The target is a DUF2867 domain-containing protein from Pseudomonadota.

Target sequence: MIRLDGSAVRVLAPIDQLYYYDVQNITLDRELSPLEAWNLITQHPQPLLRLAFRIRDAISALFGVKRIQGFSTTRVESVEIGDHLDFFLVEYTDHEALVLTERDKHLDVMTCISTAGQTVSVTSSVQVHNWFGRAYMLPVGIAHRWIVRGMLRRLQREATR

Starting minibinder: LSEEEEDEIIREFLRLVKEGNFGEAIRLAFEVVEYAKDDSDDDEVPQFLFVLFKALFDYLASLQ

The predicted pose of the binder on its target:
């Protein structure tokens, strides 16, 4: 994990060494902490997405891995390094950044939710470890940009209420 | 979608995955999208597919 110059943004490695790098941001009419942004994004019910998470949890149970107590729409009041939010490990947190990761033998994924004043940024980085990870990321990389955009638009709607 | 419809969809996905029928699991994912897309935000469809696709890939990865 490295911090990008002049910001609170963390990524897996220098940008030129990443298999995938995406940054999207939105400016709100108020300041939020990274954890507050996480809570607003995850609190709002989304019926189809909720079904997707239920299916994911059911499939994950088949191989007994990554069953994490973080699958909840409940507001999270505080986090520490080593905690889990949903399936993600909290690798770093402070007042300006929340760094969530999922790492395995095929790829590492990092999502950094960071703030600068009223601006919230979601920065995603991926390193692949083998050809299976590379193949997995081709379709996923395209869809991921749309997903982050939708999350930020939802955050803006929820924050201005 | 009703809670009963969701439960049946979940059971069907589990059955297909347990049987190794991943082609039919992917087909079911698109069928669910077609059934639910009129009642969901534009953002939910790609999010649904992404979460499911990742779950199937994670399961396949566990078999290696």
């Amino acid at each position: 994990m490295i911090r990008l110059d002049g910001s609170a943004v963390r990524v897996l490695a220098p940008i030129d060494q990443l298999y995938y790098y995406d940054v999207q941001n939105i400016t709100l009419d108020r300041e939020l902490s990274p954890l507050e942004a996480w809570n607003l994004i995850t609190q709002h019910p989304q019926p189809l997405l909720r079904l997707a998470f239920r299916i994911r949890d059911a499939i994950s149970a088949l191989f007994g891995v990554k069953r994490i107590q973080g699958f909840s729409t409940t507001r999270v009041e505080s986090v520490e390094i080593g905690d889990h939010l949903d399936f993600f490990l909290v690798e770093y947190t402070d007042h300006e950044a929340l760094v969530l990761t999922e790492r395995d033998k095929h790829l590492d994924v990092m999502t950094c939710i960071s703030t600068a004043g009223q601006t919230v940024s979601v920065t995603s980085s991926v390193q692949v470890h083998n050809w299976f990870g590379r193949a997995y990321m081709l379709p996923v990389g395209i869809a991921h940009r749309w997903i982050v955009r939708g999350m930020l638009r939802r955050l803006q709607r929820e924050a201005t209420r | 979608l009703s809670e009963e419809e969701e439960d049946e969809i979940i059971r069907e996905f589990l059955r297909l995955v347990k049987e190794g029928n991943f082609g039919e699991a992917i087909r079911l994912a698109f069928e669910v999208v077609e059934y639910a897309k009129d009642d969901s935000d534009d953002d939910e469809v790609p999010q649904f597919l992404f979460v499911l696709f990742k779950a199937l890939f994670d399961y396949l990865a566990s078999l290696q």

All structures and binding effects here are computer predictions, with nothing measured in the laboratory.

Round 1 tests Ala36Leu + Leu52Val, and the modelled interaction stays about the same. Leu36, in the binder's second helix, rests against target Leu48, which alanine only grazed. Val52, in the third helix, keeps the contact with target Ile55 and adds target Ala52. The extra packing brings no net gain, so the starting design remains the current lead.

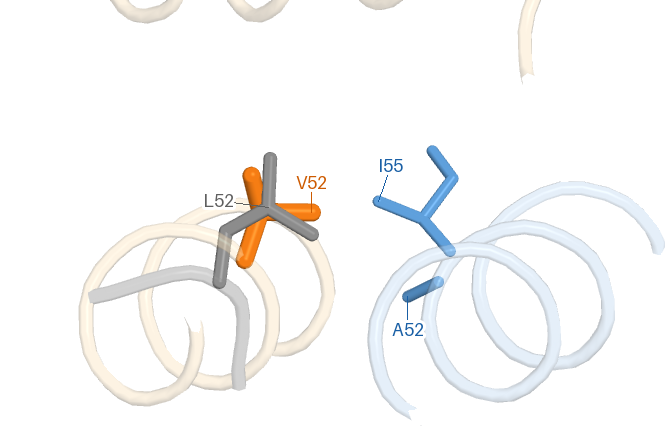
Leu52Val beside target Ala52 and Ile55, with the old side chain gray, the new one orange and target residues blue. Only one of the repeated predictions is pictured each time, with dashes for its possible hydrogen bonds; the text goes by what most predictions agree on, which may be fewer bonds.

With Pro46Leu in round 2, the modelled interaction gets stronger. Proline, early in the third helix, hardly reached target Trp146 and Ile147, whereas leucine packs against both. A longer nonpolar side chain probably covers this hydrophobic patch better. This design becomes the current lead.

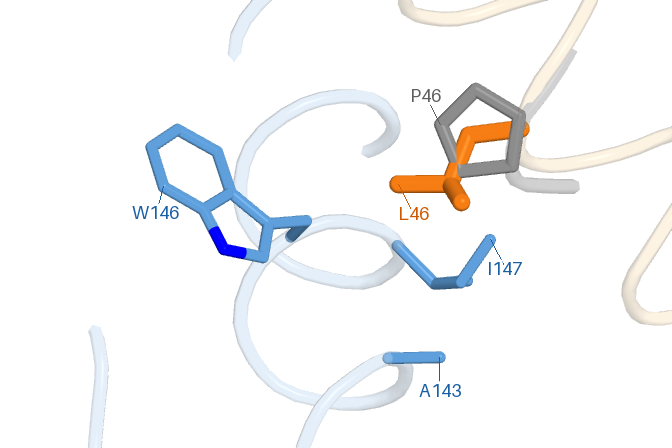
Pro46Leu with target Ala143, Trp146 and Ile147.

Round 3 brings Leu52Trp + Lys54Met, and the modelled interaction becomes much weaker. Previously, binder Leu52 lay against target Ala52 and Ile55, and Lys54 formed a salt bridge with target Glu102. The mutant cannot be placed reliably, so its contacts are unknown. Crowding by tryptophan and loss of the positive charge are both plausible causes.

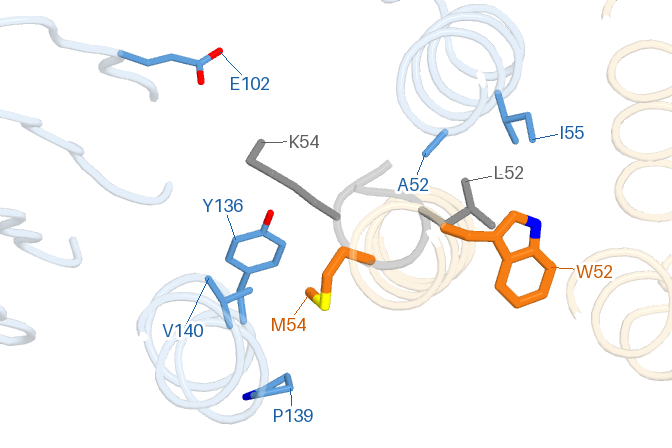
Leu52Trp + Lys54Met near target Ala52, Ile55, Glu102, Tyr136, Pro139 and Val140.

Asp7Glu + Gln47Glu, in round 4, leaves the modelled interaction essentially unchanged. Glu47 keeps glutamine's packing on target Leu49 and Ile147 and adds a salt bridge to target Arg154. In the first helix, Glu7 loses aspartate's bridge to target Arg54, which pairs with binder Glu3 instead. A gain and a loss may be cancelling, and neither mutation is kept.

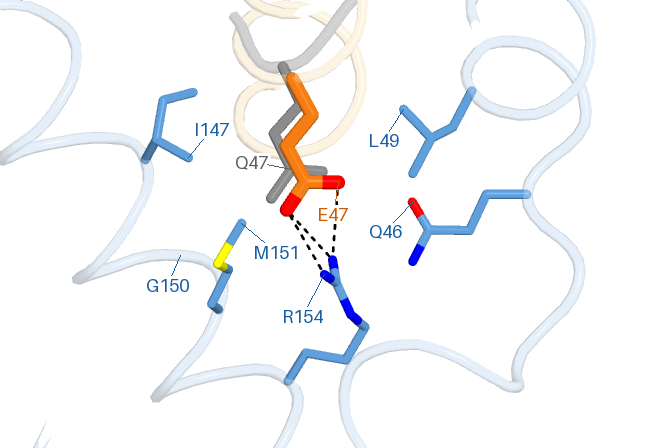
Gln47Glu among target Leu49, Ile147 and Arg154.

In round 5, Gln47Glu + Ala61Ser makes the modelled interaction stronger. Glu47 again bridges to target Arg154. Ser61, near the binder's C-terminus, retains alanine's contact with target Phe132 and hydrogen-bonds to target His106. Binder Phe53 also settles onto target Tyr136, Pro139 and Val140. Either new polar contact could contribute, and both mutations join the current lead.

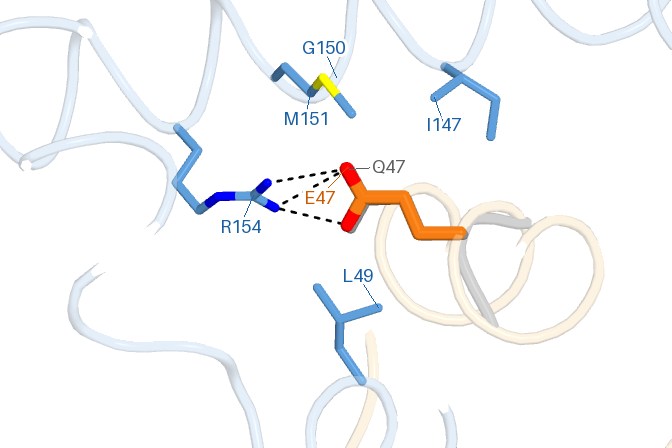
Gln47Glu with target Leu49, Ile147, Met151 and Arg154.

Round 6 tries Val32Ala, and the modelled interaction holds steady. Both side chains only brush target Leu48 and Leu51, so this second-helix position seems peripheral. The current lead keeps valine.

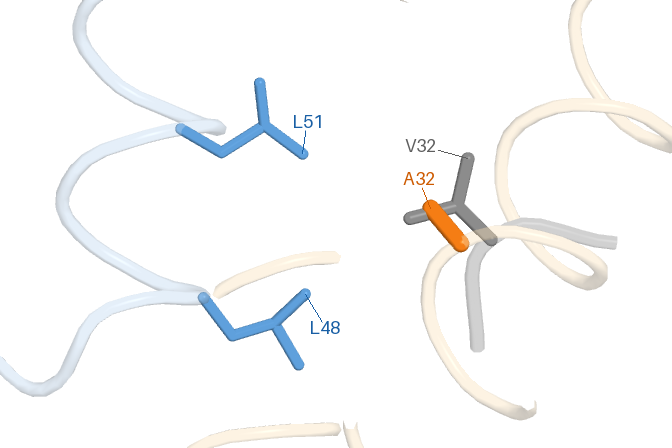
Val32Ala near target Leu48 and Leu51.

After Glu47Met in round 7, the modelled interaction is far weaker. Methionine still packs on target Leu49 and Ile147 but cannot form the salt bridge to target Arg154, and binder Phe53 loses its packing too. This lone mutation suggests that nonpolar contact cannot replace the carboxylate here. Glu47 stays.

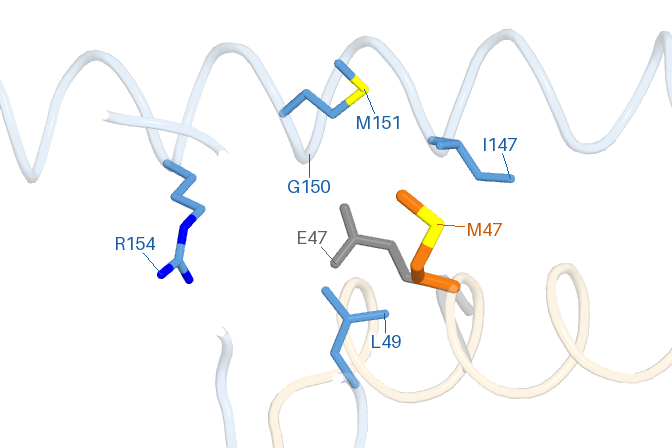
Glu47Met beside target Leu49, Ile147 and Arg154.

Round 8 pairs Ile9Leu + Leu46Lys, giving a weaker modelled interaction. Binder position 9 is marginal with either residue. Lys46 reaches target Trp146 but gives up target Ile147, and binder Phe53 again loses its contacts. A charged side chain probably suits the hydrophobic patch poorly, though its effect is not isolated. The pair is dropped.

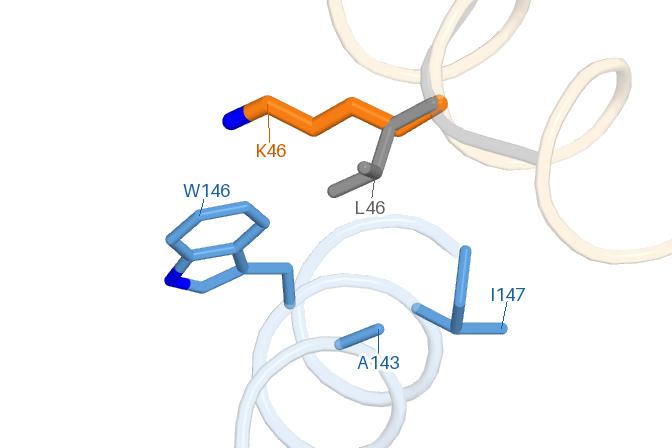
Leu46Lys with target Ala143, Trp146 and Ile147.

Glu47Leu + Asp58His follows in round 9, and the modelled interaction weakens sharply. Leu47 preserves the packing on target Leu49 and Ile147 without the bridge to target Arg154. His58 removes a negative charge close to target Glu102 but only skims target Phe63 and Asp104. Any relief from repulsion seems too small to offset the lost bridge, and the current lead stands.

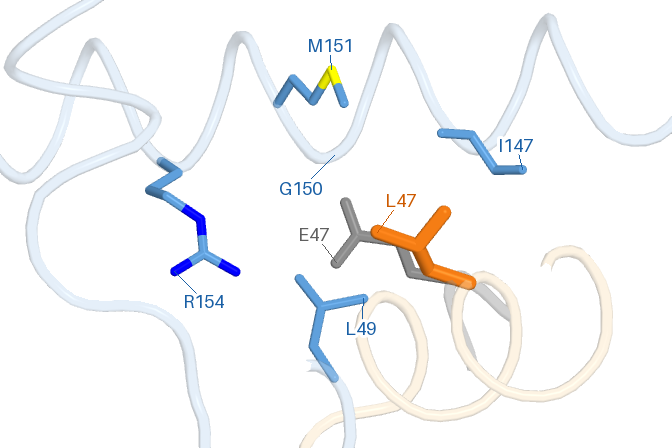
Glu47Leu among target Leu49, Ile147 and Arg154.

For Phe50Pro + Asp58Asn in round 10, the modelled interaction is much weaker. Phe50 spanned target Val140 and Ile147; proline touches target Ala143 and Ile147, and binder Phe53 comes off its patch. Asn58 removes the charge near target Glu102 but makes little contact. Proline lacks a backbone NH and may distort the third helix, making it the likelier cause. Neither is retained.

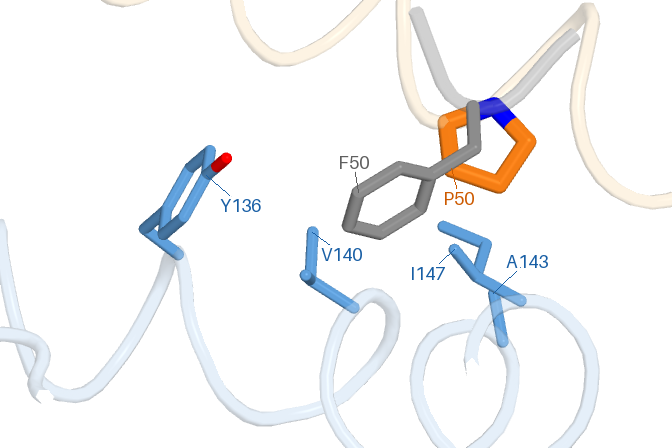
Phe50Pro with target Val140, Ala143 and Ile147.

Round 11 introduces Leu46Tyr + Glu47Gln, and the modelled interaction weakens greatly. Tyr46 contacts target Trp146, but both binder positions lose target Ile147. Gln47 offers target Arg154 a neutral hydrogen bond in place of the salt bridge. Poorer packing and lost charge may both matter, and the current lead is unchanged.

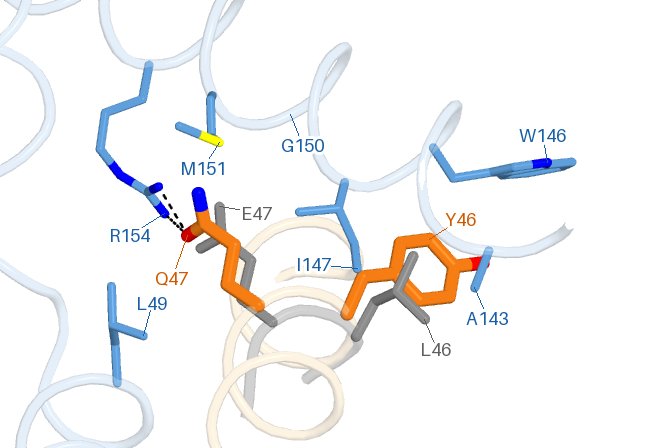
Leu46Tyr + Glu47Gln near target Leu49, Trp146, Ile147 and Arg154.

Ala55Met, in round 12, produces a far weaker modelled interaction. Alanine sits against target Arg56, and methionine extends to target Ile59 as well, yet binder Phe53 loses target Tyr136, Pro139 and Val140. The extra bulk may shift the helix, sacrificing packing elsewhere. Alanine is kept.

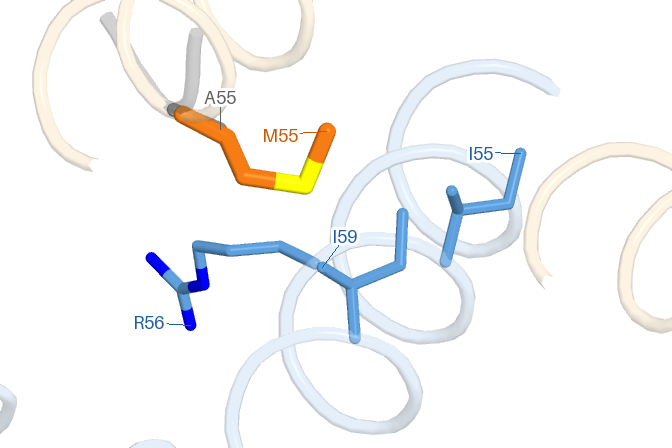
Ala55Met beside target Ile55, Arg56 and Ile59.

With Phe13Ala + Leu46Ile in round 13, the modelled interaction gets weaker. Phe13, in the first helix, rested on target Ile55, which alanine scarcely reaches. Ile46 retains leucine's contacts with target Trp146 and Ile147. The missing ring is the more visible explanation, although isoleucine's different shape could contribute. Both are set aside.

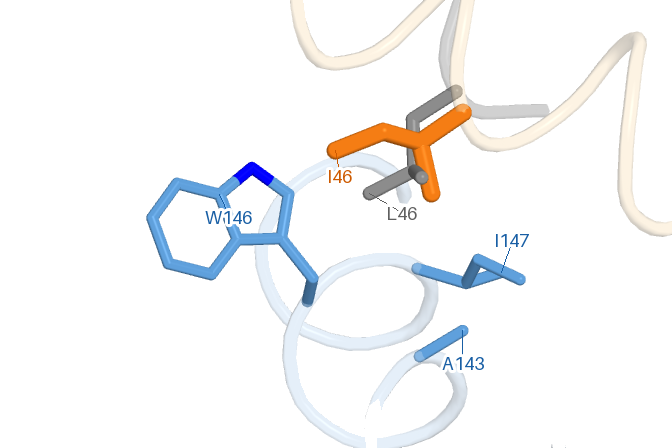
Leu46Ile with target Ala143, Trp146 and Ile147.

Round 14 applies Phe53Tyr + Lys54Arg, and the modelled interaction grows stronger. Tyr53 keeps the ring against target Tyr136, Pro139 and Val140 and adds a hydrogen bond to that tyrosine's backbone. Binder Arg54 bridges target Asp104 as well as Glu102, lysine's partner. Each appears to add polar contact while preserving packing, though their shares cannot be separated. Both enter the current lead.

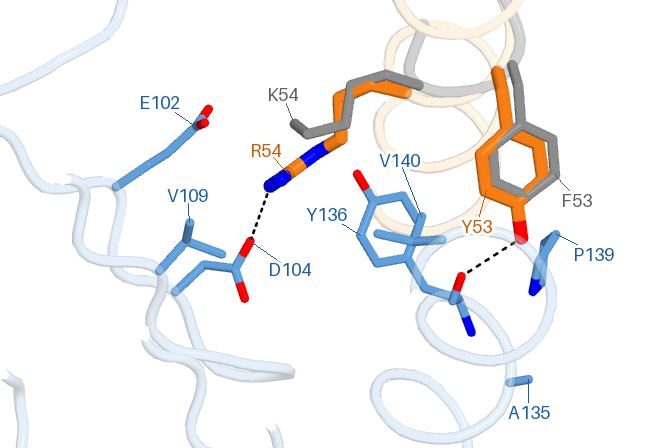
Phe53Tyr + Lys54Arg with target Glu102, Asp104, Tyr136, Pro139 and Val140.

Under Asp7Glu + Asp41Glu in round 15, the modelled interaction weakens. Glu7 again loses the bridge to target Arg54, and binder Glu3 picks it up. Binder position 41, in a loop, has no lasting target contact either way. The shorter acid may fit position 7 better, which would also explain round 4. Both aspartates remain.

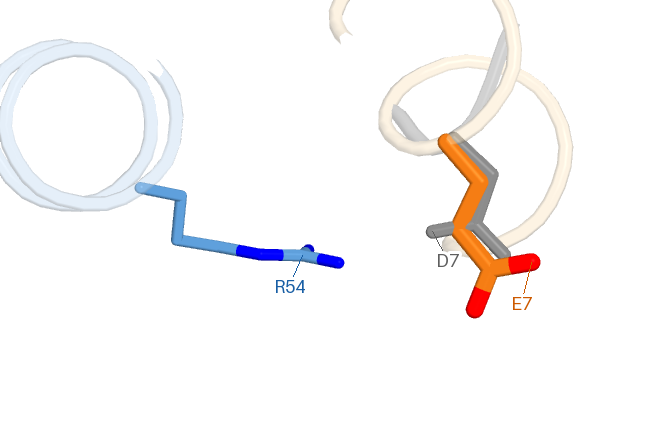
Asp7Glu next to target Arg54.

Round 16 combines Phe13Met + Asp43Glu, and the modelled interaction is weaker. Met13 still meets target Ile55, while Glu43, like aspartate, lies against target Gly150 and bridges to target Arg153. These preserved contacts do not explain the decline, and the pair is discarded.

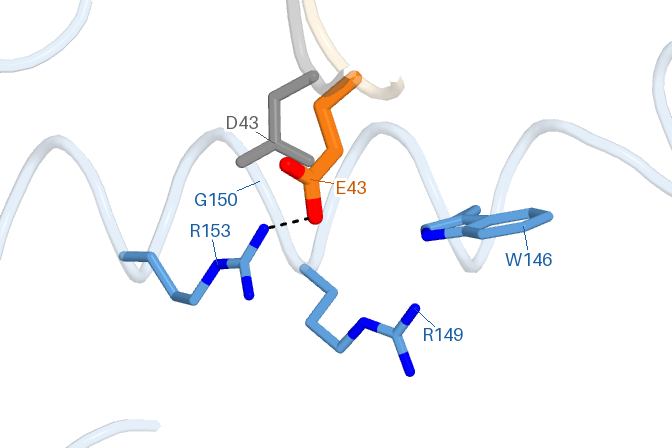
Asp43Glu near target Gly150 and Arg153.

Val33Ala + Phe50Met, in round 17, gives a weaker modelled interaction. Binder position 33 has no persistent target contact before or after. Met50 keeps target Val140 and Ile147 and adds target Ala143. A flexible chain may fill this site less well than a ring, or Ala33 may loosen the binder's own fold. The current lead holds.

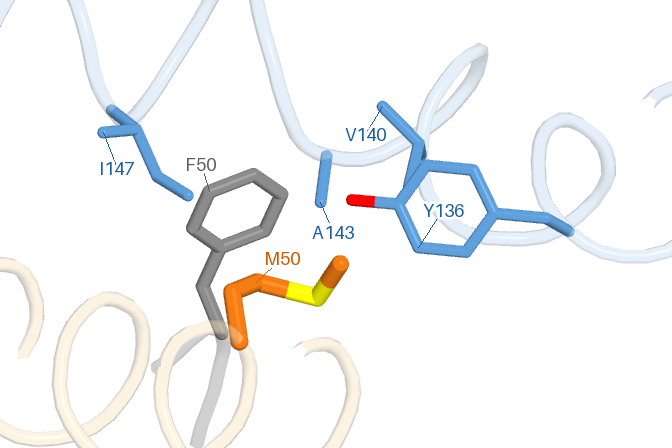
Phe50Met among target Val140, Ala143 and Ile147.

In round 18, Phe57Met makes the modelled interaction far weaker. The phenylalanine contacted target His106, Leu107, Phe132 and Tyr136, while methionine keeps only Phe132 and Tyr136. Binder Arg54 also loses its bridge to target Asp104. The broad ring likely fills this aromatic-rich site and helps position its neighbours, and it is retained.

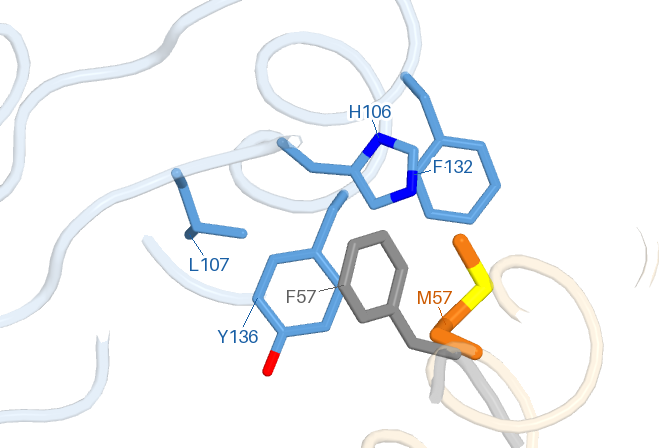
Phe57Met with target His106, Leu107, Phe132 and Tyr136.

The best design overall comes from round 14 and carries Pro46Leu + Gln47Glu + Phe53Tyr + Lys54Arg + Ala61Ser, all in the third helix. Its modelled interaction is far stronger than the starting design's, and its interface is predicted with confidence.

Final sequence: LSEEEEDEIIREFLRLVKEGNFGEAIRLAFEVVEYAKDDSDDDEVLEFLFVLYRALFDYLSSLQ

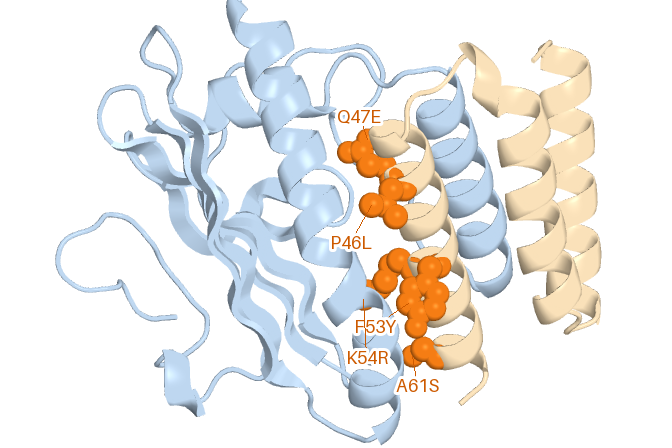
The final complex, with the target pale blue, the binder pale orange and side chains that differ from the start as orange spheres.

For this target, the predictions favor a third helix that combines fitted hydrophobic side chains with well-placed charges. The clearest single-mutation evidence supports Leu46 on target Trp146 and Ile147, acidic Glu47 opposite target Arg154, small Ala55 against target Arg56, and aromatic Phe57 among target His106, Leu107, Phe132 and Tyr136.

Paired mutations also favor Phe50 on target Val140 and Ile147, Tyr53 along target Tyr136, and binder Arg54 facing target Glu102 and Asp104. Binder Ser61 toward target His106 and an aliphatic residue at binder position 52 fit the same picture. In the first helix, the preference appears to be Asp7 opposite target Arg54 and Phe13 on target Ile55.

The predictions argue against neutralizing binder position 47, enlarging position 55 or removing the ring at 57. With less certainty, they disfavor lysine or tyrosine at 46, proline or methionine at 50, and tryptophan at 52 combined with an uncharged residue at 54.